Target (DUF4147 domain-containing protein, unclassified Paracoccaceae): MNLTDLNHLARTLFLEGVRAADPKLAVQRALTAEPLKVNPEGCLLVIAFGKASVAMIQQALQHIPAAQRTEAIAVTNYENAREIDGCRVMAAGHPLPDQNGIEAGTAVMDLLRSATKSDQVLYL

Starting minibinder: SEILFESPSATAVRADGVVVYDFDTDPEGLRALERVMMATAVGDGWFTPEQAEELRELFRELRER

Predicted complex (target, then binder):
């Protein structure tokens, strides 16, 4: 392998590393490679925790058929909280849960408790 | 972290941290979802220890439906 080939390989590996570290791109790749098989008789429950949760859910919602009943919760830190259509965004203290964190955890557990047999969970 | 599971009613998406679960009567798929949530949301500190125990109880209740 000559220097030109090594340089090309190194650039390729760097770009793959950037894409692997990009949570929004990771969701796009996953759902493009394995498209969602939704159940129109149920609700698709979408749940994500963490700094990238809002971005990941925003991407995931683009892969859900418009007619699919969907309920989404993103739990994130205060710096990354932002409103997006179709998702309940809950900002919380991290890594030490505060009262908002307790409420967010309760909301997620209530969502899961409400699930019926026709429902599905997309956990990101 | 990467979670892989297969069941008649659940779909797992590897390597990217995406997990899909059907709430059909598949206890193994539900256990896989529990394991992923314990390793990620609980392990990263998004639940209090008390809520983590409540979450374990919730998954047990879901499996018993």
């Amino acid at each position: 392998m000559n220097l030109t080939d090594l340089n090309h390989l190194a650039r390729t590996l760097f770009l793959e590393g950037v894409r692997a570290a990009d949570p929004k791109l990771a969701v796009q790749r996953a759902l493009t490679a394995e498209p969602l098989k939704v159940n129109p008789e149920g609700c698709l429950l979408v749940i994500a925790f963490g700094k990238a949760s809002v971005a990941m859910i925003q991407q995931a919602l683009q892969h859900i058929p418009a007619a699919q009943r969907t309920e989404a919760i993103a739990v994130t830190n205060y710096e990354n909280a932002r409103e997006i259509d179709g998702c309940r965004v809950m900002a919380a203290g991290h890594p030490l849960p505060d009262q908002n964190g307790i409420e967010a955890g309760t909301a997620v557990m209530d969502l899961l408790r409400s699930a019926t047999k026709s429902d599905q969970v997309l956990y990101l | 972290s990467e979670i892989l599971f297969e069941s008649p009613s659940a779909t797992a998406v590897r390597a990217d941290g995406v997990v899909v679960y059907d709430f059909d009567t598949d206890p193994e798929g539900l256990r896989a979802l529990e394991r992923v949530m314990m390793a990620t949301a609980v392990g990263d500190g998004w639940f209090t220890p008390e809520q983590a125990e409540e979450l374990r109880e919730l998954f047990r209740e879901l499996r018993e439906r």

All structures and binding outcomes described here were predicted computationally, and none was measured.

## Variant 1: F23->Y

With F23->Y in the binder's third strand, binding was likely to be comparable to that of the baseline (the best design so far, here the starting one). F23 had packed against target A115, K117, D119 and V121, with a backbone hydrogen bond to D119. The pose shifted: Y23 bonded to the target V121 backbone instead, and binder V19 and Y21 lost their backbone bonds. New packing by binder V18 and F59 may have compensated. The mutation was not retained.

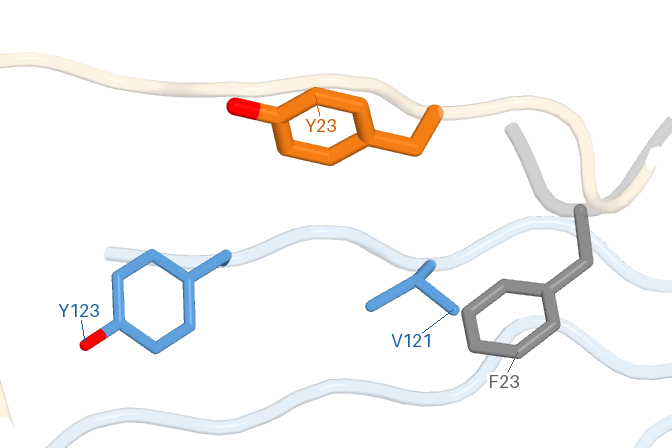
F23->Y near target V121 and Y123, with the old binder laid onto the new pose (old side chain gray, new side chain orange, target residues blue). These views use one predicted model apiece and draw its polar contacts as dashes; some don't hold up in repeat predictions, and the text doesn't count them.

## Variant 2: V36->Y

The prediction was that V36->Y, in the binder's first helix, left binding about unchanged. Both valine and tyrosine packed against target Y123, so the larger ring found no additional partner. V36 was kept.

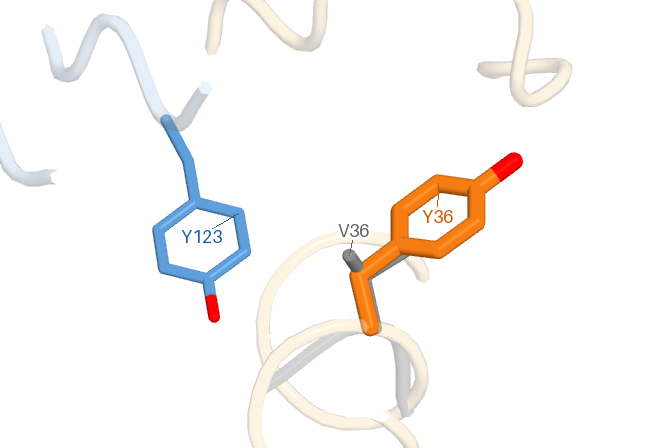
V36->Y beside target Y123.

## Variant 3: V19->M

Predicted engagement of the target by the V19->M variant intensified. V19, in the binder's third strand, had formed a backbone hydrogen bond with target Y123, whereas M19 only grazed Y123 and L124. Binder A41 also lost its backbone bond to Y123. These losses did not explain the gain. However, binder F23 now paired with target V121 rather than D119, suggesting that the strand had slid into a different alignment. This variant became the baseline.

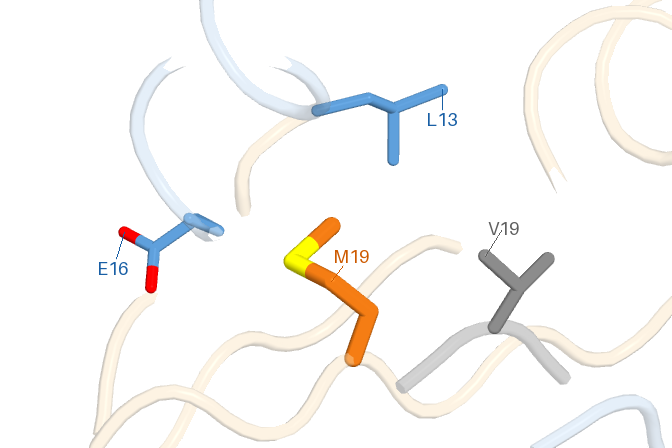
V19->M with target L13 and E16, the old binder laid onto the new pose.

## Variant 4: R65->W

When R65->W was made at the binder's C-terminus, binding was likely to be poorer. R65 had hydrogen-bonded to the backbone of target A115 and, through its own backbone, to K117. W65 kept the latter bond but replaced the former with packing against target A115, T116 and K117. A flexible hydrogen-bond donor may suit this loop better than a rigid ring. R65 was kept.

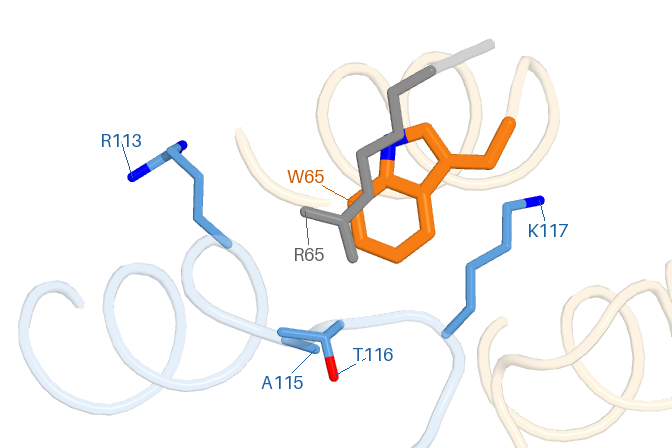
R65->W beside target R113, A115, T116 and K117.

## Variant 5: L33->Q

L33->Q, in the first helix, was predicted to weaken binding. Leucine had packed against target V121 and Y123, while glutamine made only marginal contact with these and L112. The polar amide was probably a poor match for this hydrophobic patch, and a new contact between binder V20 and target L122 did not make up the difference. The mutation was discarded.

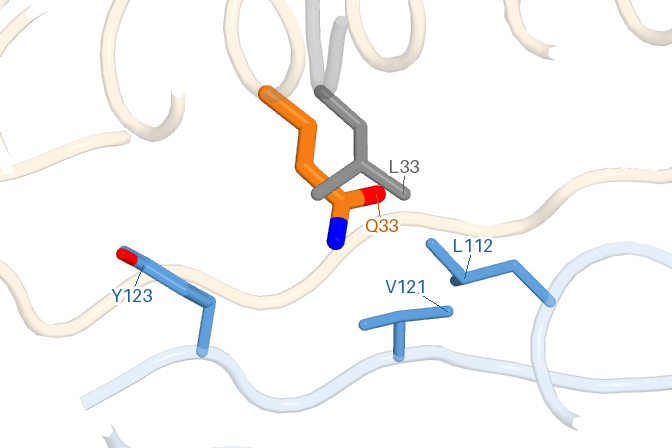
L33->Q facing target L112, V121 and Y123.

## Variant 6: W46->Q

Modelled engagement by the W46->Q variant waned. From the loop between the binder's helices, W46 had spread across target F49, G50, V75, T76 and H94. Q46 retained only F49, and the pose shifted. The displacement may have contributed to the decline, although it could not be separated from the lost packing. W46 was kept.

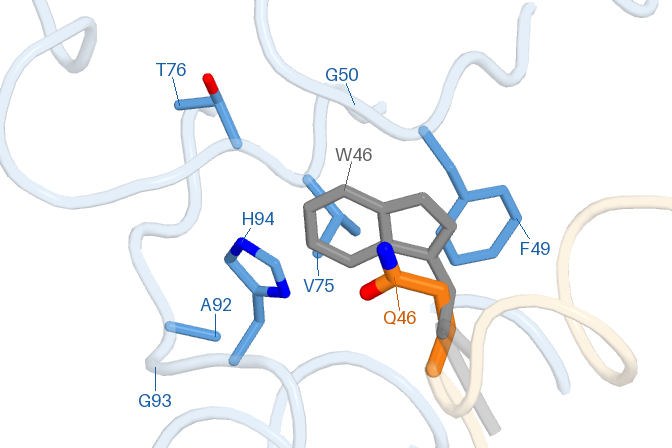
W46->Q among target F49, G50, V75, T76, A92, G93 and H94.

## Variant 7: F23->Y

When F23->Y was made again, now alongside M19, binding was likely to be poorer. In this baseline, F23 formed a backbone hydrogen bond with target V121 and packed against Y123. Y23 lost both interactions and merely packed against V121, so the added hydroxyl may have disturbed the strand pairing. The mutation was discarded, and its contrast with variant 1 showed that a predicted effect can depend on the surrounding design.

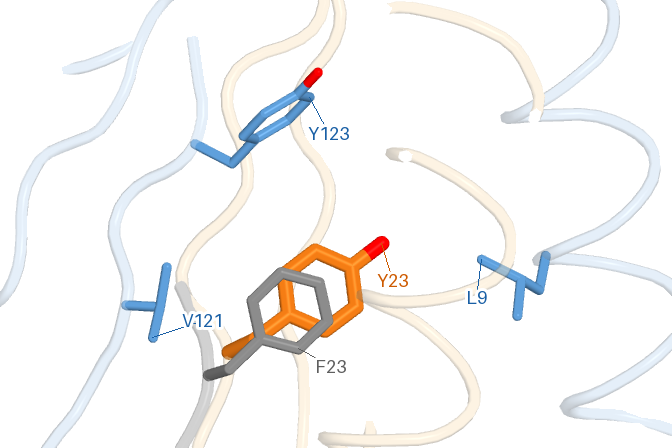
F23->Y near target L9, V121 and Y123.

## Variant 8: A15->E

The expectation for A15->E, in the second strand, was essentially unchanged binding. Alanine had packed against target A30, whereas glutamate lay against A26 and R29 and formed a salt bridge with R29. Binder S1 and D24 also gained hydrogen bonds, to the target R29 backbone and Q120, respectively. Such polar contacts compete with water, which may explain the lack of benefit. A15 was kept.

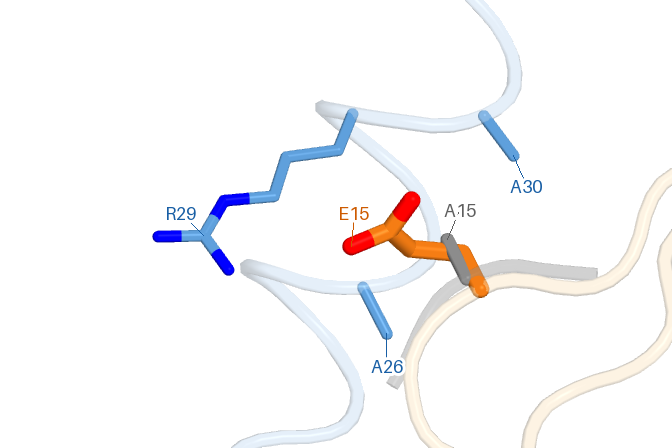
A15->E beside target A26, R29 and A30.

## Variant 9: Q51->Y

Computed engagement by the Q51->Y variant fell sharply. Q51, in the binder's second helix, had hydrogen-bonded to the backbone of target I102 and packed against I102 and M109. Y51 kept that bond, added another to target T106, and packed against G105 and M109. It no longer packed against I102, but the contacts offered no clear reason for so large a decline. The mutation was discarded.

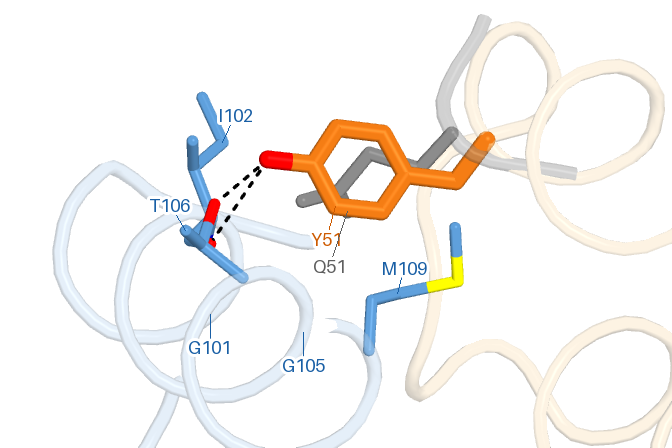
Q51->Y against target G101, I102, G105, T106 and M109.

## Variant 10: M37->R

With M37->R in the first helix, binding was likely to be far poorer. Methionine had nestled against target F49, L112 and Y123, whereas the arginine variant could not be placed reliably on the target. Burying a positive charge among these hydrophobic side chains would be costly, and this probably disrupted the interface. M37 was kept.

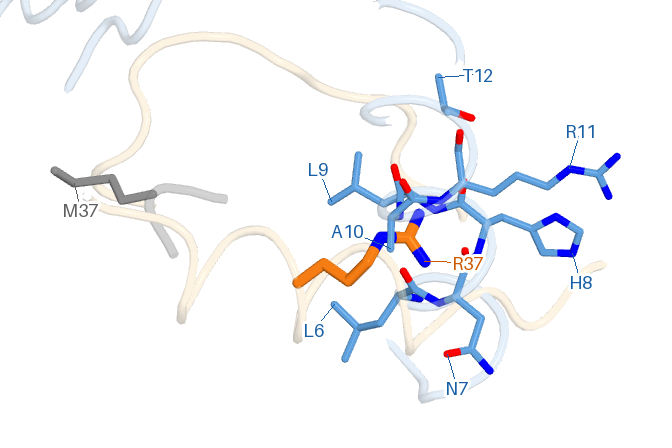
M37->R with target residues L6 through T12, the variant laid onto the earlier design's pose.

## Variant 11: E28->V

E28->V, also in the first helix, was predicted to leave binding much as it was. Neither residue made lasting contact with the target, consistent with a position outside the interface. A hydrogen bond appeared between binder D24 and target Q120 without evident benefit. The baseline stood.

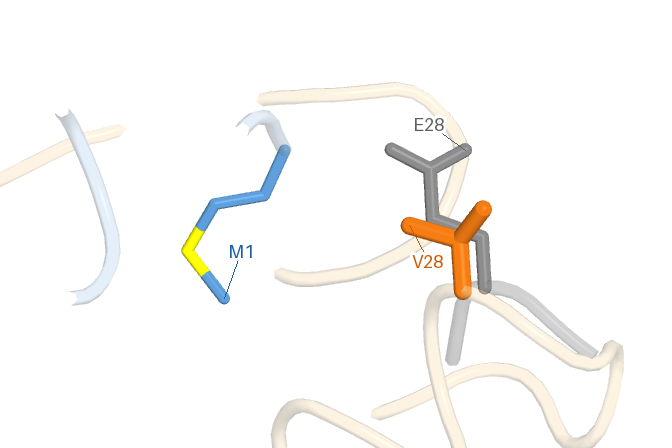
E28->V shown with target M1.

## Variant 12: F23->A

Predicted engagement by the F23->A variant diminished. Alanine preserved the strand's backbone hydrogen bond with target V121 but lost the packing against Y123. New contacts from binder L4, F5 and R14 to target L9, L6 and L13, respectively, did not compensate. Both replacements tested alongside M19 had lost the Y123 contact, suggesting that it mattered. F23 was kept.

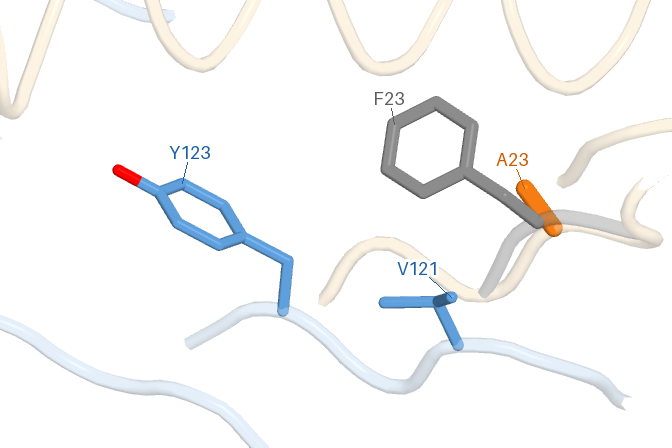
F23->A beside target V121 and Y123.

## Variant 13: A41->V

When A41->V was introduced in the first helix, binding was likely to be weaker. Both side chains packed against target F49, and binder D24 gained a contact with target K117. No lost contact accounted for the result. Valine may have crowded the site, and its branched side chain is also less favorable in a helix. The mutation was discarded.

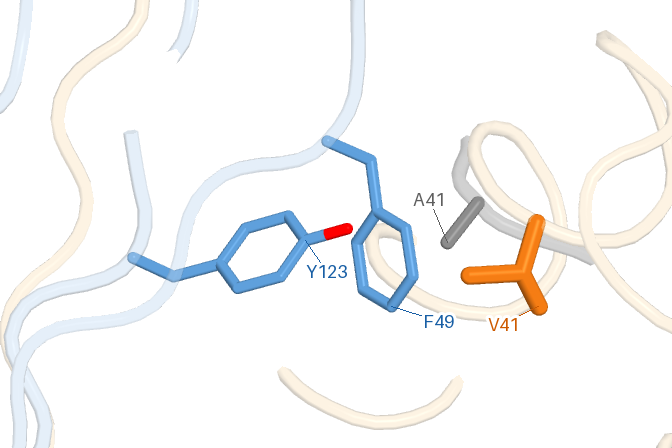
A41->V near target F49 and Y123.

## Variant 14: V20->F

The prediction was that V20->F, in the third strand, weakened binding. Valine had packed against target A30, L31 and L124. Phenylalanine kept A30 and L124 but exchanged L31 for L122. Since both side chains are hydrophobic, the difference probably lay in shape, with the compact valine fitting better between the target's helix and strand. V20 was kept.

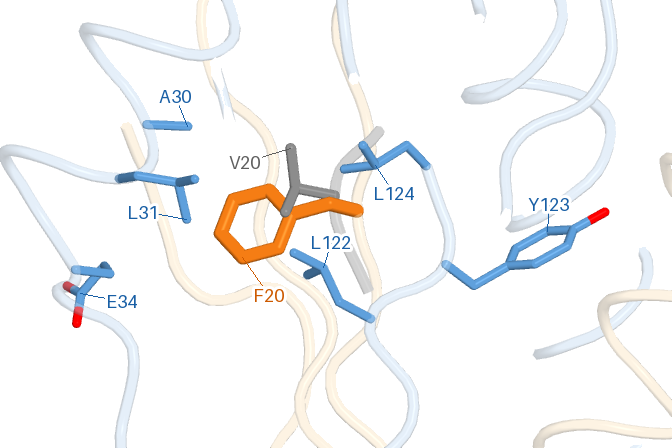
V20->F among target A30, L31, E34, L122, Y123 and L124.

## Variant 15: Q51->F

Modelled engagement by the Q51->F variant persisted largely unchanged. Phenylalanine gave up the hydrogen bond to the target I102 backbone but packed along I102, G105, T106 and M109, while binder F47 lost contact with M109. A ring was therefore tolerated here, suggesting that tyrosine's penalty arose from its hydroxyl or the placement it imposed. Q51 was kept.

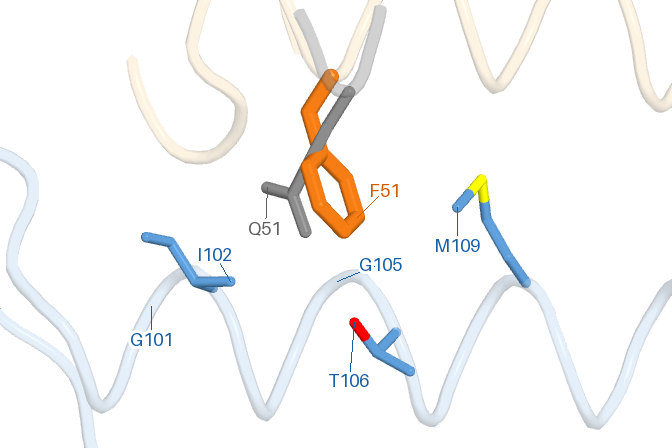
Q51->F against target G101, I102, G105, T106 and M109.

## Variant 16: S1->Q

With S1->Q at the binder's N-terminus, binding was likely to be comparable. Serine had only brushed target R29 and A33, while the longer glutamine packed against A33. A small contact from a presumably mobile chain end would be expected to add little. The mutation was not retained.

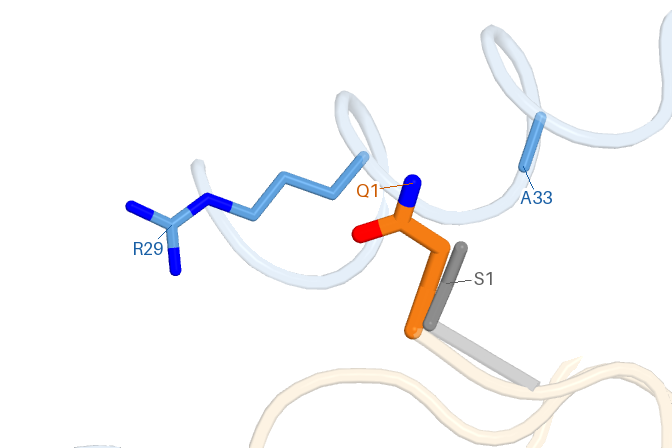
S1->Q near target R29 and A33.

## Variant 17: D24->N

D24->N, at the end of the third strand, was predicted to strengthen binding. Both residues made only glancing contact with target D119 and Q120, so the contacts alone did not explain the gain. Asparagine resembles aspartate in size but is uncharged, and may have relieved repulsion from the acidic D119. This variant became the baseline.

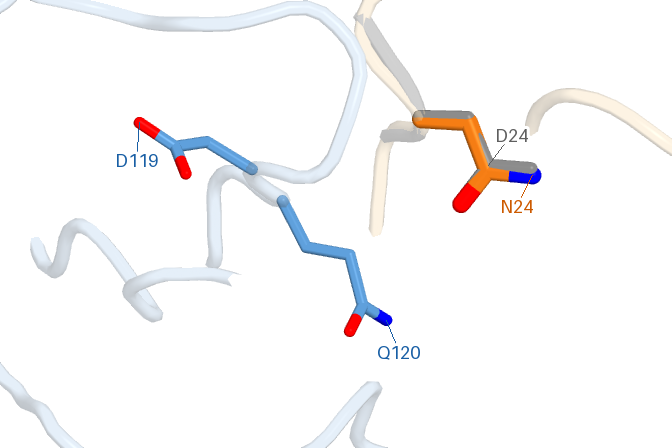
D24->N beside target D119 and Q120.

## Variant 18: W46->D

Computed engagement by the W46->D variant remained about the same. Like glutamine earlier, aspartate kept only target F49, losing G50, V75, T76 and H94. Binder Q51 gained a hydrogen bond to target T106, and binder M37 lost contact with F49. Tryptophan's broad packing thus appeared dispensable in this baseline. The contacts did not explain why aspartate was tolerated, although the pose shift seen with glutamine did not recur. W46 was kept.

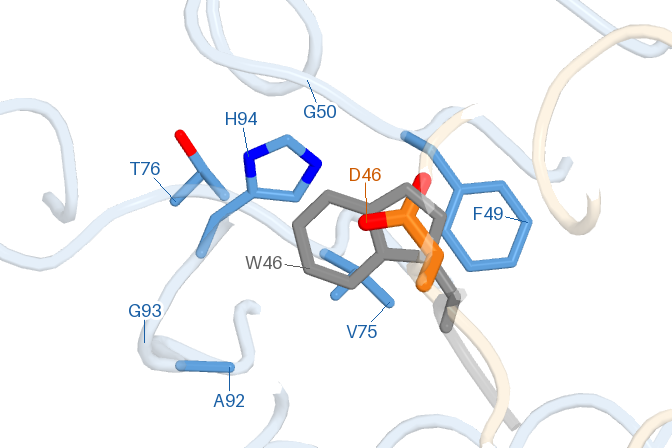
W46->D among target F49, G50, V75, T76, A92, G93 and H94.

## Resulting design

The best design carried V19->M/D24->N. It was predicted to bind far better than the starting minibinder, and its interface was modelled with confidence.

Final sequence: SEILFESPSATAVRADGVMVYDFNTDPEGLRALERVMMATAVGDGWFTPEQAEELRELFRELRER

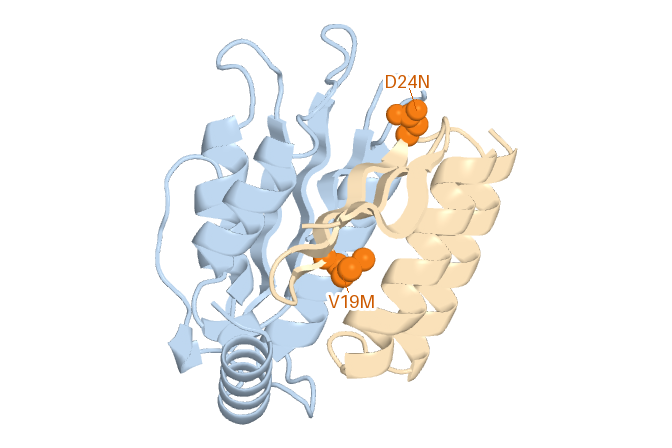
The final complex, with the target pale blue, the binder pale orange and the side chains that differ from the start shown as orange spheres.

## Preferences of the target

The predictions favored a binder that paired a strand with the target's own, through backbone bonds from binder Y21 to target Y123 and binder F23 to target V121. Along that strand, they preferred methionine at 19, compact valine at 20, phenylalanine at 23 and neutral asparagine at 24, near target D119.

The target's hydrophobic face, comprising F49, L112, V121 and Y123, favored nonpolar L33 and M37 and a small A41 on the binder's first helix. Binder F47, L55, L58, F59 and L62 extended the packing over target M109 and L112, although these positions were not varied. At the edge, hydrogen-bonding R65 was preferred to tryptophan. Binder position 51 accepted glutamine or phenylalanine, and position 46 accepted tryptophan or aspartate but disfavored glutamine.

The changes most strongly disfavored were a positive charge at binder position 37 and tyrosine at 51. The predictions also argued against a polar residue at 33, added bulk at 20 or 41, and replacing F23 once M19 was present. The substitutions tried at positions 1, 15, 28 and 36 made little predicted difference, even when they added a salt bridge or extra packing.